The target was a NUDIX domain-containing protein from Lactobacillus, or possibly one domain of it. The nanobody was modelled against a site made mostly of strands and their adjoining loops.

Target sequence: MRARVILYCPTIKAVLLIHRINKRDYWVVPGGRAHKGETASETALREFKEELGIKLAARDLTLLYQLDQDEKQIFFKATTKLIRAPLIQGEERKRSSSTNIYHPEWVKLKDIAKINLMPPQIAARLATGDD

Starting nanobody: QVQLVESGGGLVQAGGSLRLSCAASGRTFSIKAMGWFRRAPGKEREFVATITWRYGATFYTDSVKGRFTISRDHAKNTVSLQMNSLRPEDTAVYYCAARTTYGDLDAEEGYVYWGQGTRVTVSA

Predicted complex (target, then binder):
Amino acid sequence: MRARVILYCPTIKAVLLIHRINKRDYWVVPGGRAHKGETASETALREFKEELGIKLAARDLTLLYQLDQDEKQIFFKATTKLIRAPLIQGEERKRSSSTNIYHPEWVKLKDIAKINLMPPQIAARLATGDD
Amino acid sequence: QVQLVESGGGLVQAGGSLRLSCAASGRTFSIKAMGWFRRAPGKEREFVATITWRYGATFYTDSVKGRFTISRDHAKNTVSLQMNSLRPEDTAVYYCAARTTYGDLDAEEGYVYWGQGTRVTVSA
């Protein structure tokens, strides 16, 4: 199971995404795979603290989507007024290289359709404003 | 429109080196990546190398890793391919290509602008 958070900043009308380049040039919603015995919200909180240095509270997460294809993916929504450039931390910082880019960035909602956000189901929902 | 002009092809002995260059002109602000494809005699065109414009991430087909180096010059809108330790199987027409979209960087169909090609011949 994977848990992810669509972190929205209403001040700049943008969501926090990860720009990935590893033979494919694409974006993903921040998050990761659950540890054994973790709930989806525990996974999301841990991943944001460990990889982005962003502390979220479980009460601030709203379940937004579920995708049940090859692996269950849980998408939460959260809101922040904080407009800072996040720094990569943990395992993904160790993996960034000239052949494997991992870069957190704020992407305006109006620009979602212009990027390659994966999976396509989430890109479609964000592009239409179904939040 | 984007125009691409290659240079630097030629004849070289096995073990030798060549440097290909590709200059982009026109509406270059839309370029997301530039790279090289090649067509050997009797074969389909294949991916060789690409570099992304924003972060300079590089990717190579397995047969050229460690021998070829792709680089970019933002000021001149130029991409270069340094080809070292050349082998007879590297003989091909080399095409510069540019893409304006994200996605699979080794997929030929993502590249919408192409140069005329420059011939590289590697003798045994």
């Amino acid at each position: 199971m994977r848990a992810r958070v669509i972190l929205y900043c209403p001040t700049i009308k943008a969501v926090l995404l990860i720009h990935r380049i590893n033979k494919r040039d694409y974006w993903v919603v921040p998050g990761g795979r659950a540890h054994k015995g973790e709930t989806a919200s525990e996974t999301a909180l841990r991943e944001f603290k460990e990889e982005l240095g962003i502390k979220l509270a479980a009460r601030d997460l709203t379940l937004l989507y579920q995708l049940d294809q090859d692996e269950k993916q849980i998408f939460f929504k959260a809101t922040t007024k904080l407009i800072r450039a996040p720094l990569i931390q943990g395992e993904e910082r160790k993996r960034s290289s000239s052949t494997n880019i991992y870069h957190p960035e704020w992407v305006k909602l109006k620009d979602i359709a212009k990027i390659n956000l994966m999976p396509p189901q989430i890109a479609a929902r964000l592009a239409t404003g179904d939040d | 429109q984007v125009q691409l002009v290659e240079s630097g092809g030629g004849l070289v002995q096995a073990g030798g080196s060549l440097r290909l260059s590709c200059a982009a002109s026109g509406r270059t602000f839309s370029i997301k990546a530039m790279g090289w494809f090649r067509r050997a005699p009797g074969k389909e065109r294949e991916f060789v190398a690409t570099i992304t414009w924003r972060y300079g991430a590089t990717f190579y087909t397995d047969s050229v890793k460690g021998r070829f180096t792709i680089s970019r010059d933002h000021a001149k809108n130029t991409v270069s391919l340094q080809m070292n330790s050349l082998r007879p199987e590297d003989t091909a027409v080399y095409y510069c290509a540019a893409r304006t979209t994200y996605g699979d960087l080794d997929a030929e169909e993502g590249y919408v602008y192409w140069g005329q090609g420059t011939r590289v011949t590697v003798s045994a």

Numbering runs sequentially along each chain, with no antibody scheme. The nanobody's CDR2 lay against target residues between H19 and K23 and between S98 and E105, while CDR3 followed target K23 to D25 and reached W27 and I115. All structures and all effects on binding were computed rather than measured. Each candidate was built on, and compared with, the best design so far, called the template.

## Candidate 1: F59S+Y102L

Two binder aromatics changed together: F59, which lay against target I21, N22, K23 and T99, and Y102, which touched target D25, W27 and I115. The pair was flagged as far looser than the template in predicted binding. No reliable pose emerged. Losing two broad packing surfaces was a plausible cause, though their effects could not be separated.

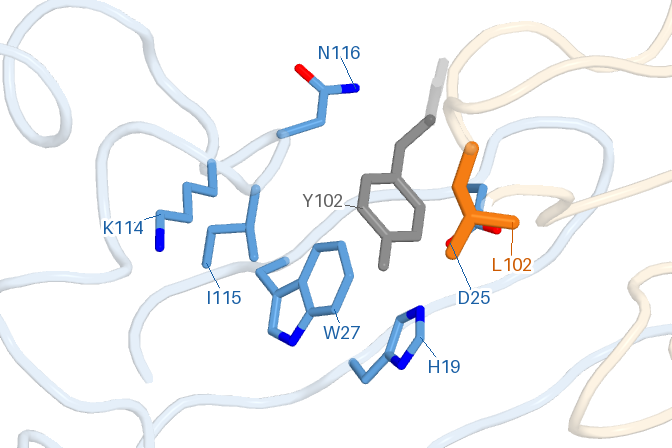
Y102L is overlaid on the template's pose, with the old side chain gray, the new one orange, and target residues including D25, W27 and I115 blue. Here and below, any dashes link polar atoms that lie close in one sampled model; the text follows the consensus of the predictions, so the two can differ.

## Candidate 2: F59T+G103D

Threonine replaced the F59 ring beside target I21 to K23 and T99, and aspartate replaced G103, whose backbone hydrogen-bonded to that of target D25. Here the prediction was much worse binding. The nanobody could not be placed with confidence, and either mutation might have been responsible.

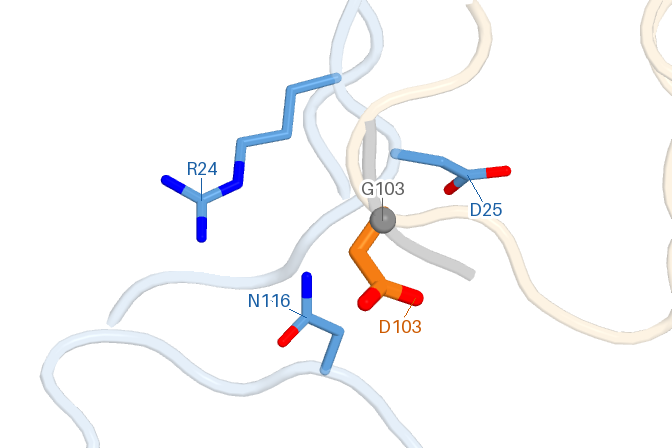
G103D is superimposed on the template's pose beside target R24, D25 and N116.

## Candidate 3: G103D

The same aspartate went in alone, at the glycine paired with target D25. Once G103D was made, the binder was expected to grip far more loosely than the template. There was no dependable pose, but this mutation sufficed for a large loss. It may have crowded the backbone pairing or been repelled by target D25.

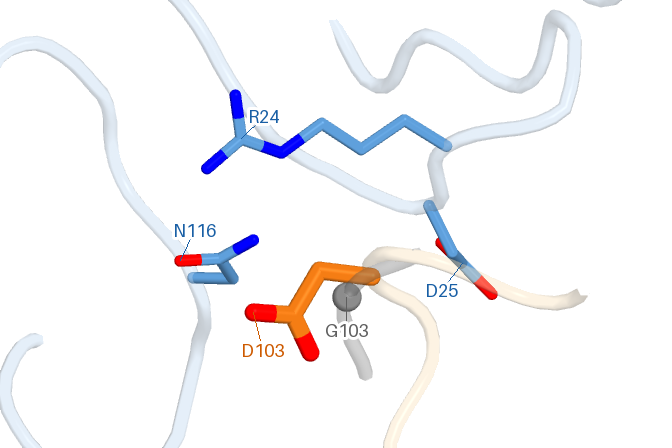
G103D alone is laid onto the template's pose near target R24, D25 and N116.

## Candidate 4: G103Q

Neutral glutamine took the place of the glycine opposite target D25. The G103Q variant probably bound much less strongly, according to the modelling, and again lacked a convincing pose. Charge could not explain both substitutions. More likely, the close backbone approach needed glycine's small size or conformational freedom.

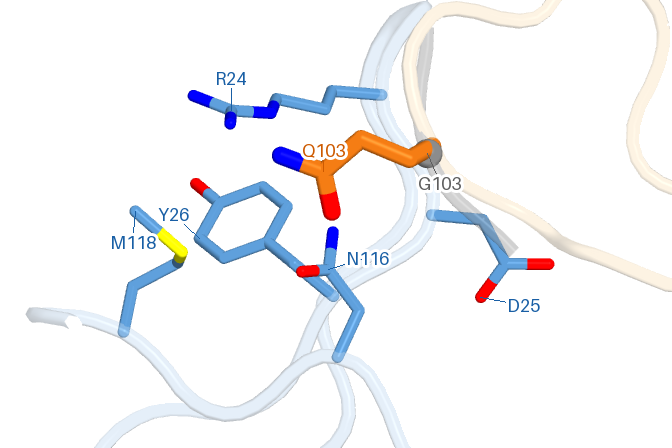
G103Q is overlaid on the template's pose with target R24, D25, Y26, N116 and M118.

## Candidate 5: A57I

Binder A57, whose methyl group met target I21 and I101, became isoleucine. A57I was flagged as looser than the template in predicted binding. Its contacts could not be trusted. Although isoleucine matched these neighbors chemically, its branched side chain may have needed more room than was available.

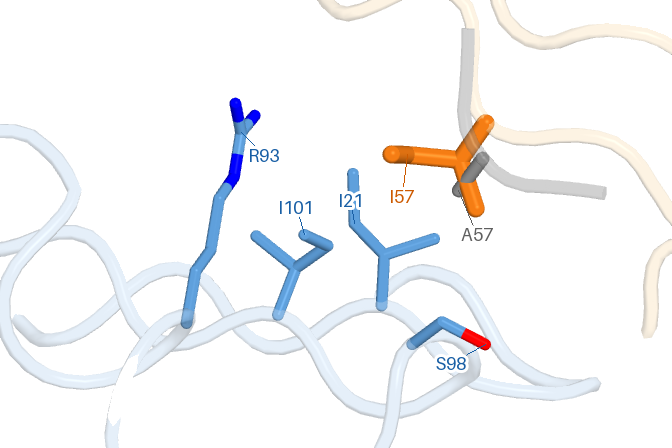
A57I is shown with target I21, R93, S98 and I101.

## Candidate 6: T58S+Y102V

Binder T58 shared a backbone hydrogen bond with target S98, and Y102 rested on target D25, W27 and I115. With serine and valine in their places, the computed verdict was far worse binding, and no credible pose was found. Since serine could in principle keep a backbone bond, the missing ring was the likelier cause, but neither mutation was tested alone.

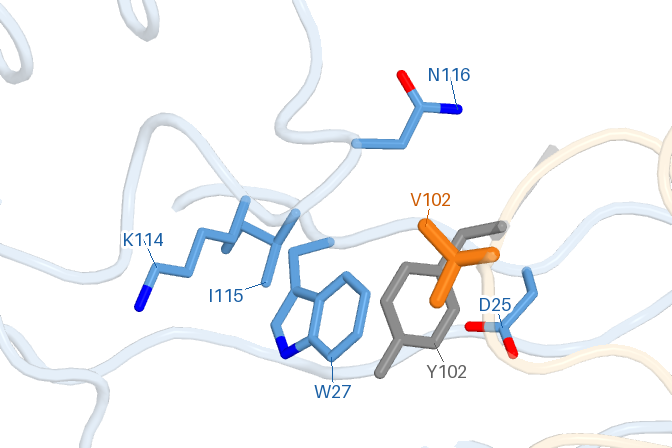
Y102V is shown among target D25, W27, K114, I115 and N116.

## Candidate 7: R54N

Asparagine replaced binder R54, which formed a salt bridge with target E105. With R54N in place, the binder was expected to grip about as tightly as the template, so the starting design stayed. N54 made no persistent target contact. The bridge apparently added little, as often happens when water competes for exposed charges.

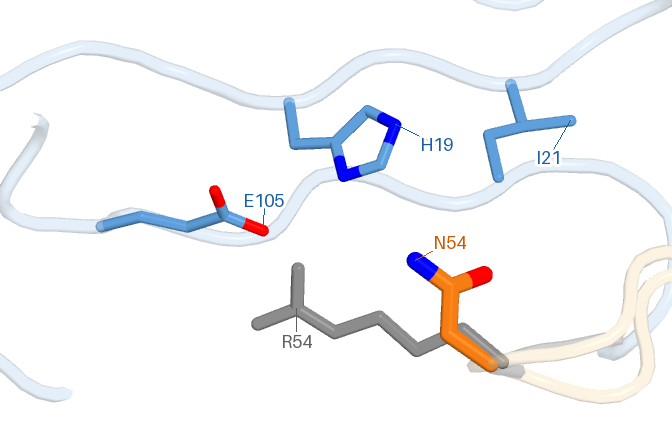
R54N appears with target H19, I21 and E105.

## Candidate 8: F59Y

This mutation added a hydroxyl to the binder ring lying against target I21, N22, K23 and T99. The F59Y variant was predicted to bind more strongly and became the template. Y59 touched only target K23, while binder L105 gained contact with target R24. Tyrosine may have suited the polar loop better, but the contacts did not clearly explain the gain.

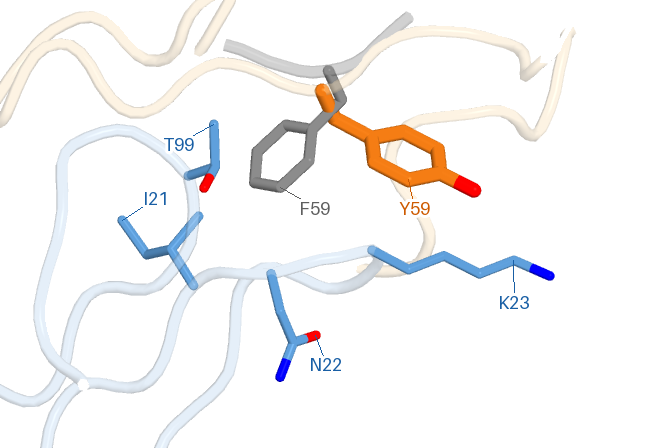
F59Y is shown beside target I21, N22, K23 and T99.

## Candidate 9: Y59L+G103A

Leucine replaced Y59, which leaned on target K23, and alanine replaced G103, the backbone partner of target D25. The calculation flagged this pair as far looser than the template and gave no trustworthy pose. Even a methyl group might have been too much at binder position 103, although the simultaneous loss of the ring left that open.

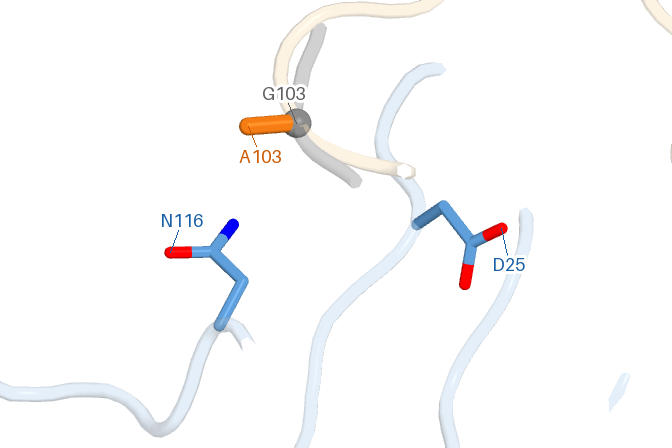
G103A is superimposed on the template's pose near target D25 and N116.

## Candidate 10: L105E

Glutamate replaced binder L105, which made a backbone hydrogen bond with target K23 and lay along target K23, R24 and D25. The upshot was much worse predicted binding, with the binder's placement uncertain. The nearby basic residues evidently did not compensate. Glutamate may have sacrificed nonpolar packing while bringing a like charge near target D25.

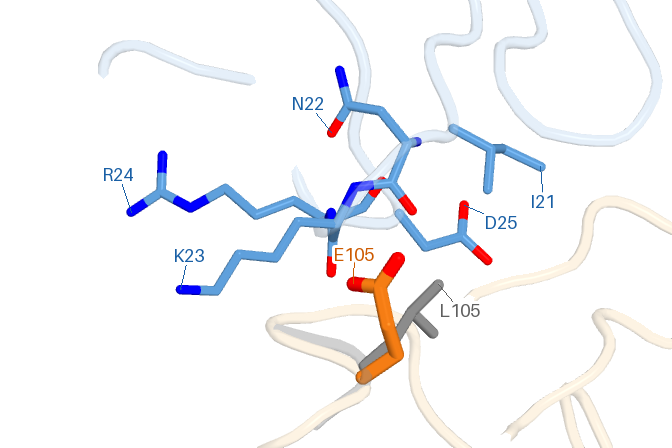
L105E is laid onto the template's pose alongside target I21 through D25.

## Candidate 11: A57Q

Binder A57, which had started out against target I21 and I101, became glutamine. Once A57Q was made, the modelled grip was far looser than the template's, and no reliable contacts could be read. A nonpolar and a polar replacement had now both fared worse than alanine, suggesting limited space.

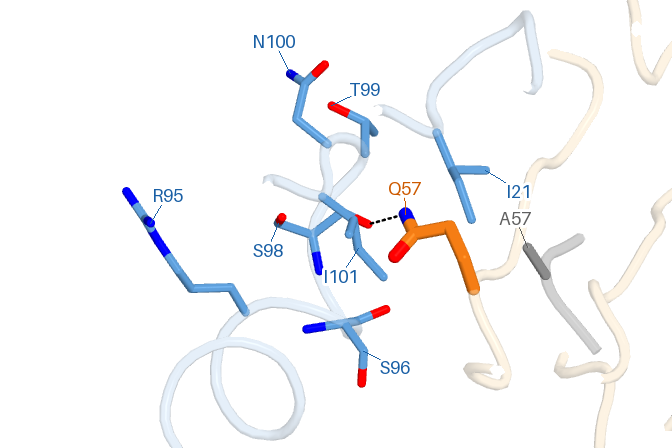
A57Q is shown with target residues including I21, S98, T99 and I101.

## Candidate 12: Y59R

Arginine replaced the binder tyrosine resting on target K23. The Y59R variant was predicted to bind less strongly. R59 still touched that lysine, but a salt bridge between binder D106 and target K23 was lost. A flexible positive side chain was probably a poorer neighbor for lysine than an aromatic ring.

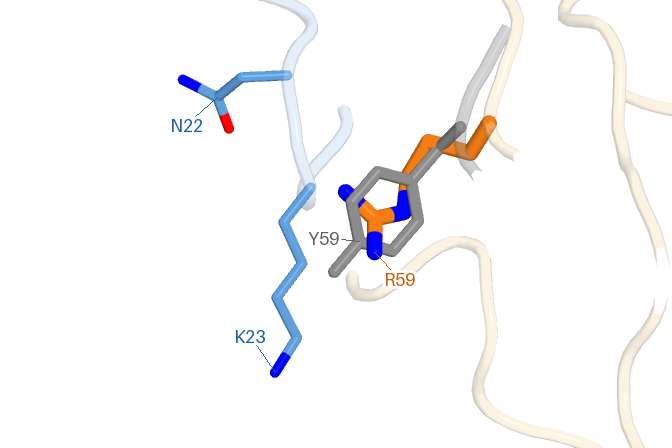
Y59R appears next to target N22 and K23.

## Candidate 13: K32S+D104Y

Binder K32, in CDR1, had no lasting target contact, whereas D104 lay against target R24 and formed a salt bridge with it. K32S+D104Y was flagged as tighter in predicted binding, and both mutations joined F59Y in the template.

S32 also made no lasting contact, while Y104 packed against target K23 and R24. Binder Y55 gained packing with target E105, binder L105 lost its packing with target R24 and D25, and binder D106 lost its bridge to target K23. A ring along two long basic side chains could have outweighed these losses, but a contribution from K32S could not be excluded.

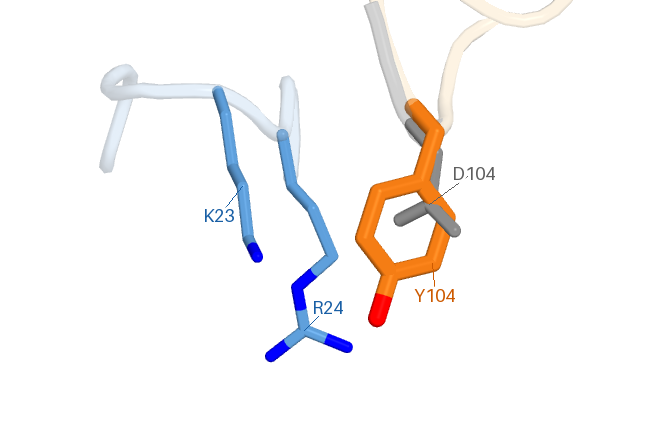
D104Y is shown with target K23 and R24.

## Candidate 14: W53L

Leucine replaced W53, a CDR2 residue with no consistent target contact. The prediction here was better binding, and W53L was carried forward. L53 did not steadily touch the target either, so contacts offered no explanation. An indirect effect on the shape of CDR2 was possible.

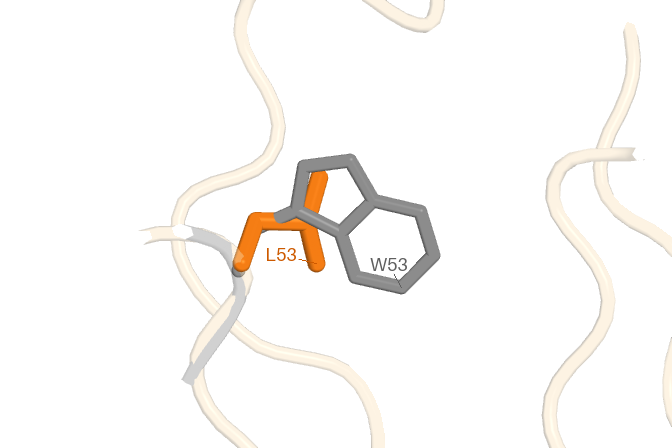
W53L is shown with no target residue near enough to draw.

## Candidate 15: Y102F

This mutation removed the hydroxyl from the binder ring lying on target D25, W27 and I115. With Y102F made, the binder was expected to grip about as tightly as the template, which was retained. F102 kept the same neighbors, suggesting that the ring did the work and the hydroxyl was dispensable.

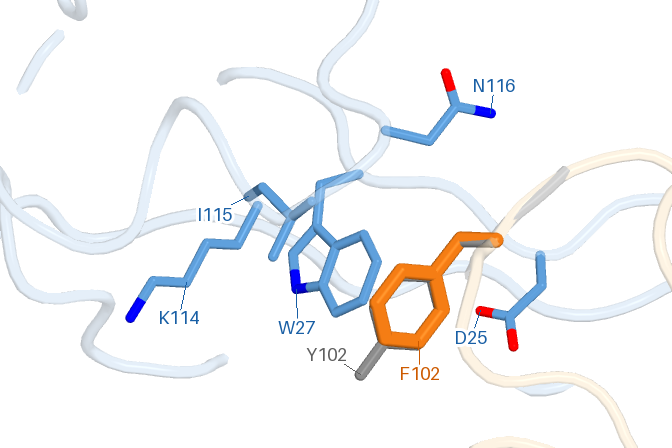
Y102F appears among target D25, W27, K114, I115 and N116.

## The final design

The best design carried K32S+W53L+F59Y+D104Y. Its predicted binding was far better than the starting nanobody's, and its interface was modelled with moderate confidence.

Final nanobody: QVQLVESGGGLVQAGGSLRLSCAASGRTFSISAMGWFRRAPGKEREFVATITLRYGATYYTDSVKGRFTISRDHAKNTVSLQMNSLRPEDTAVYYCAARTTYGYLDAEEGYVYWGQGTRVTVSA

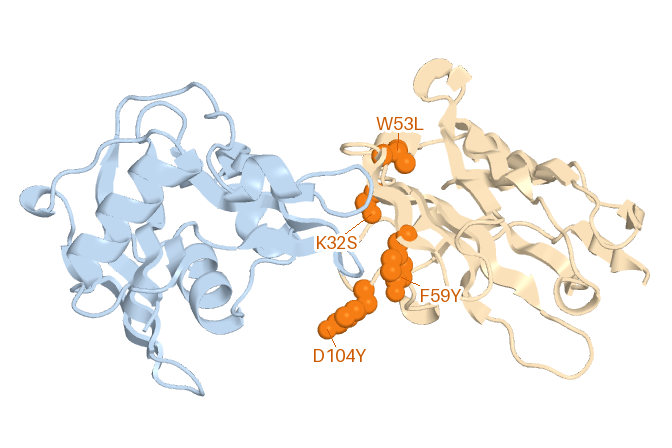
The final complex has the target in pale blue, the binder in pale orange, and side chains that differ from the start as orange spheres.

The predictions favored a binder that paired backbone with backbone and placed aromatic rings nearby. Binder T58, G103 and L105 made the backbone bonds to target S98, D25 and K23, respectively. Glycine was preferred at binder position 103, leucine over glutamate at 105, and a small alanine at 57 against target I21.

Among the binder's rings, tyrosine did best at 59, tyrosine or phenylalanine served at 102, and tyrosine at 104 was favored together with serine at 32. Binder Y55, hydrogen-bonded to target H103 and E105, and binder T52, against target I21, were part of the interface but never varied. The salt bridges appeared expendable, and leucine was preferred to tryptophan at binder position 53 despite making no steady contact.

The predictions argued against extra bulk at binder positions 57 and 103, positive charge at 59 and negative charge at 105. Less certainly, because those mutations came in pairs, they also disfavored trading the rings at 59 and 102 for smaller, nonaromatic side chains.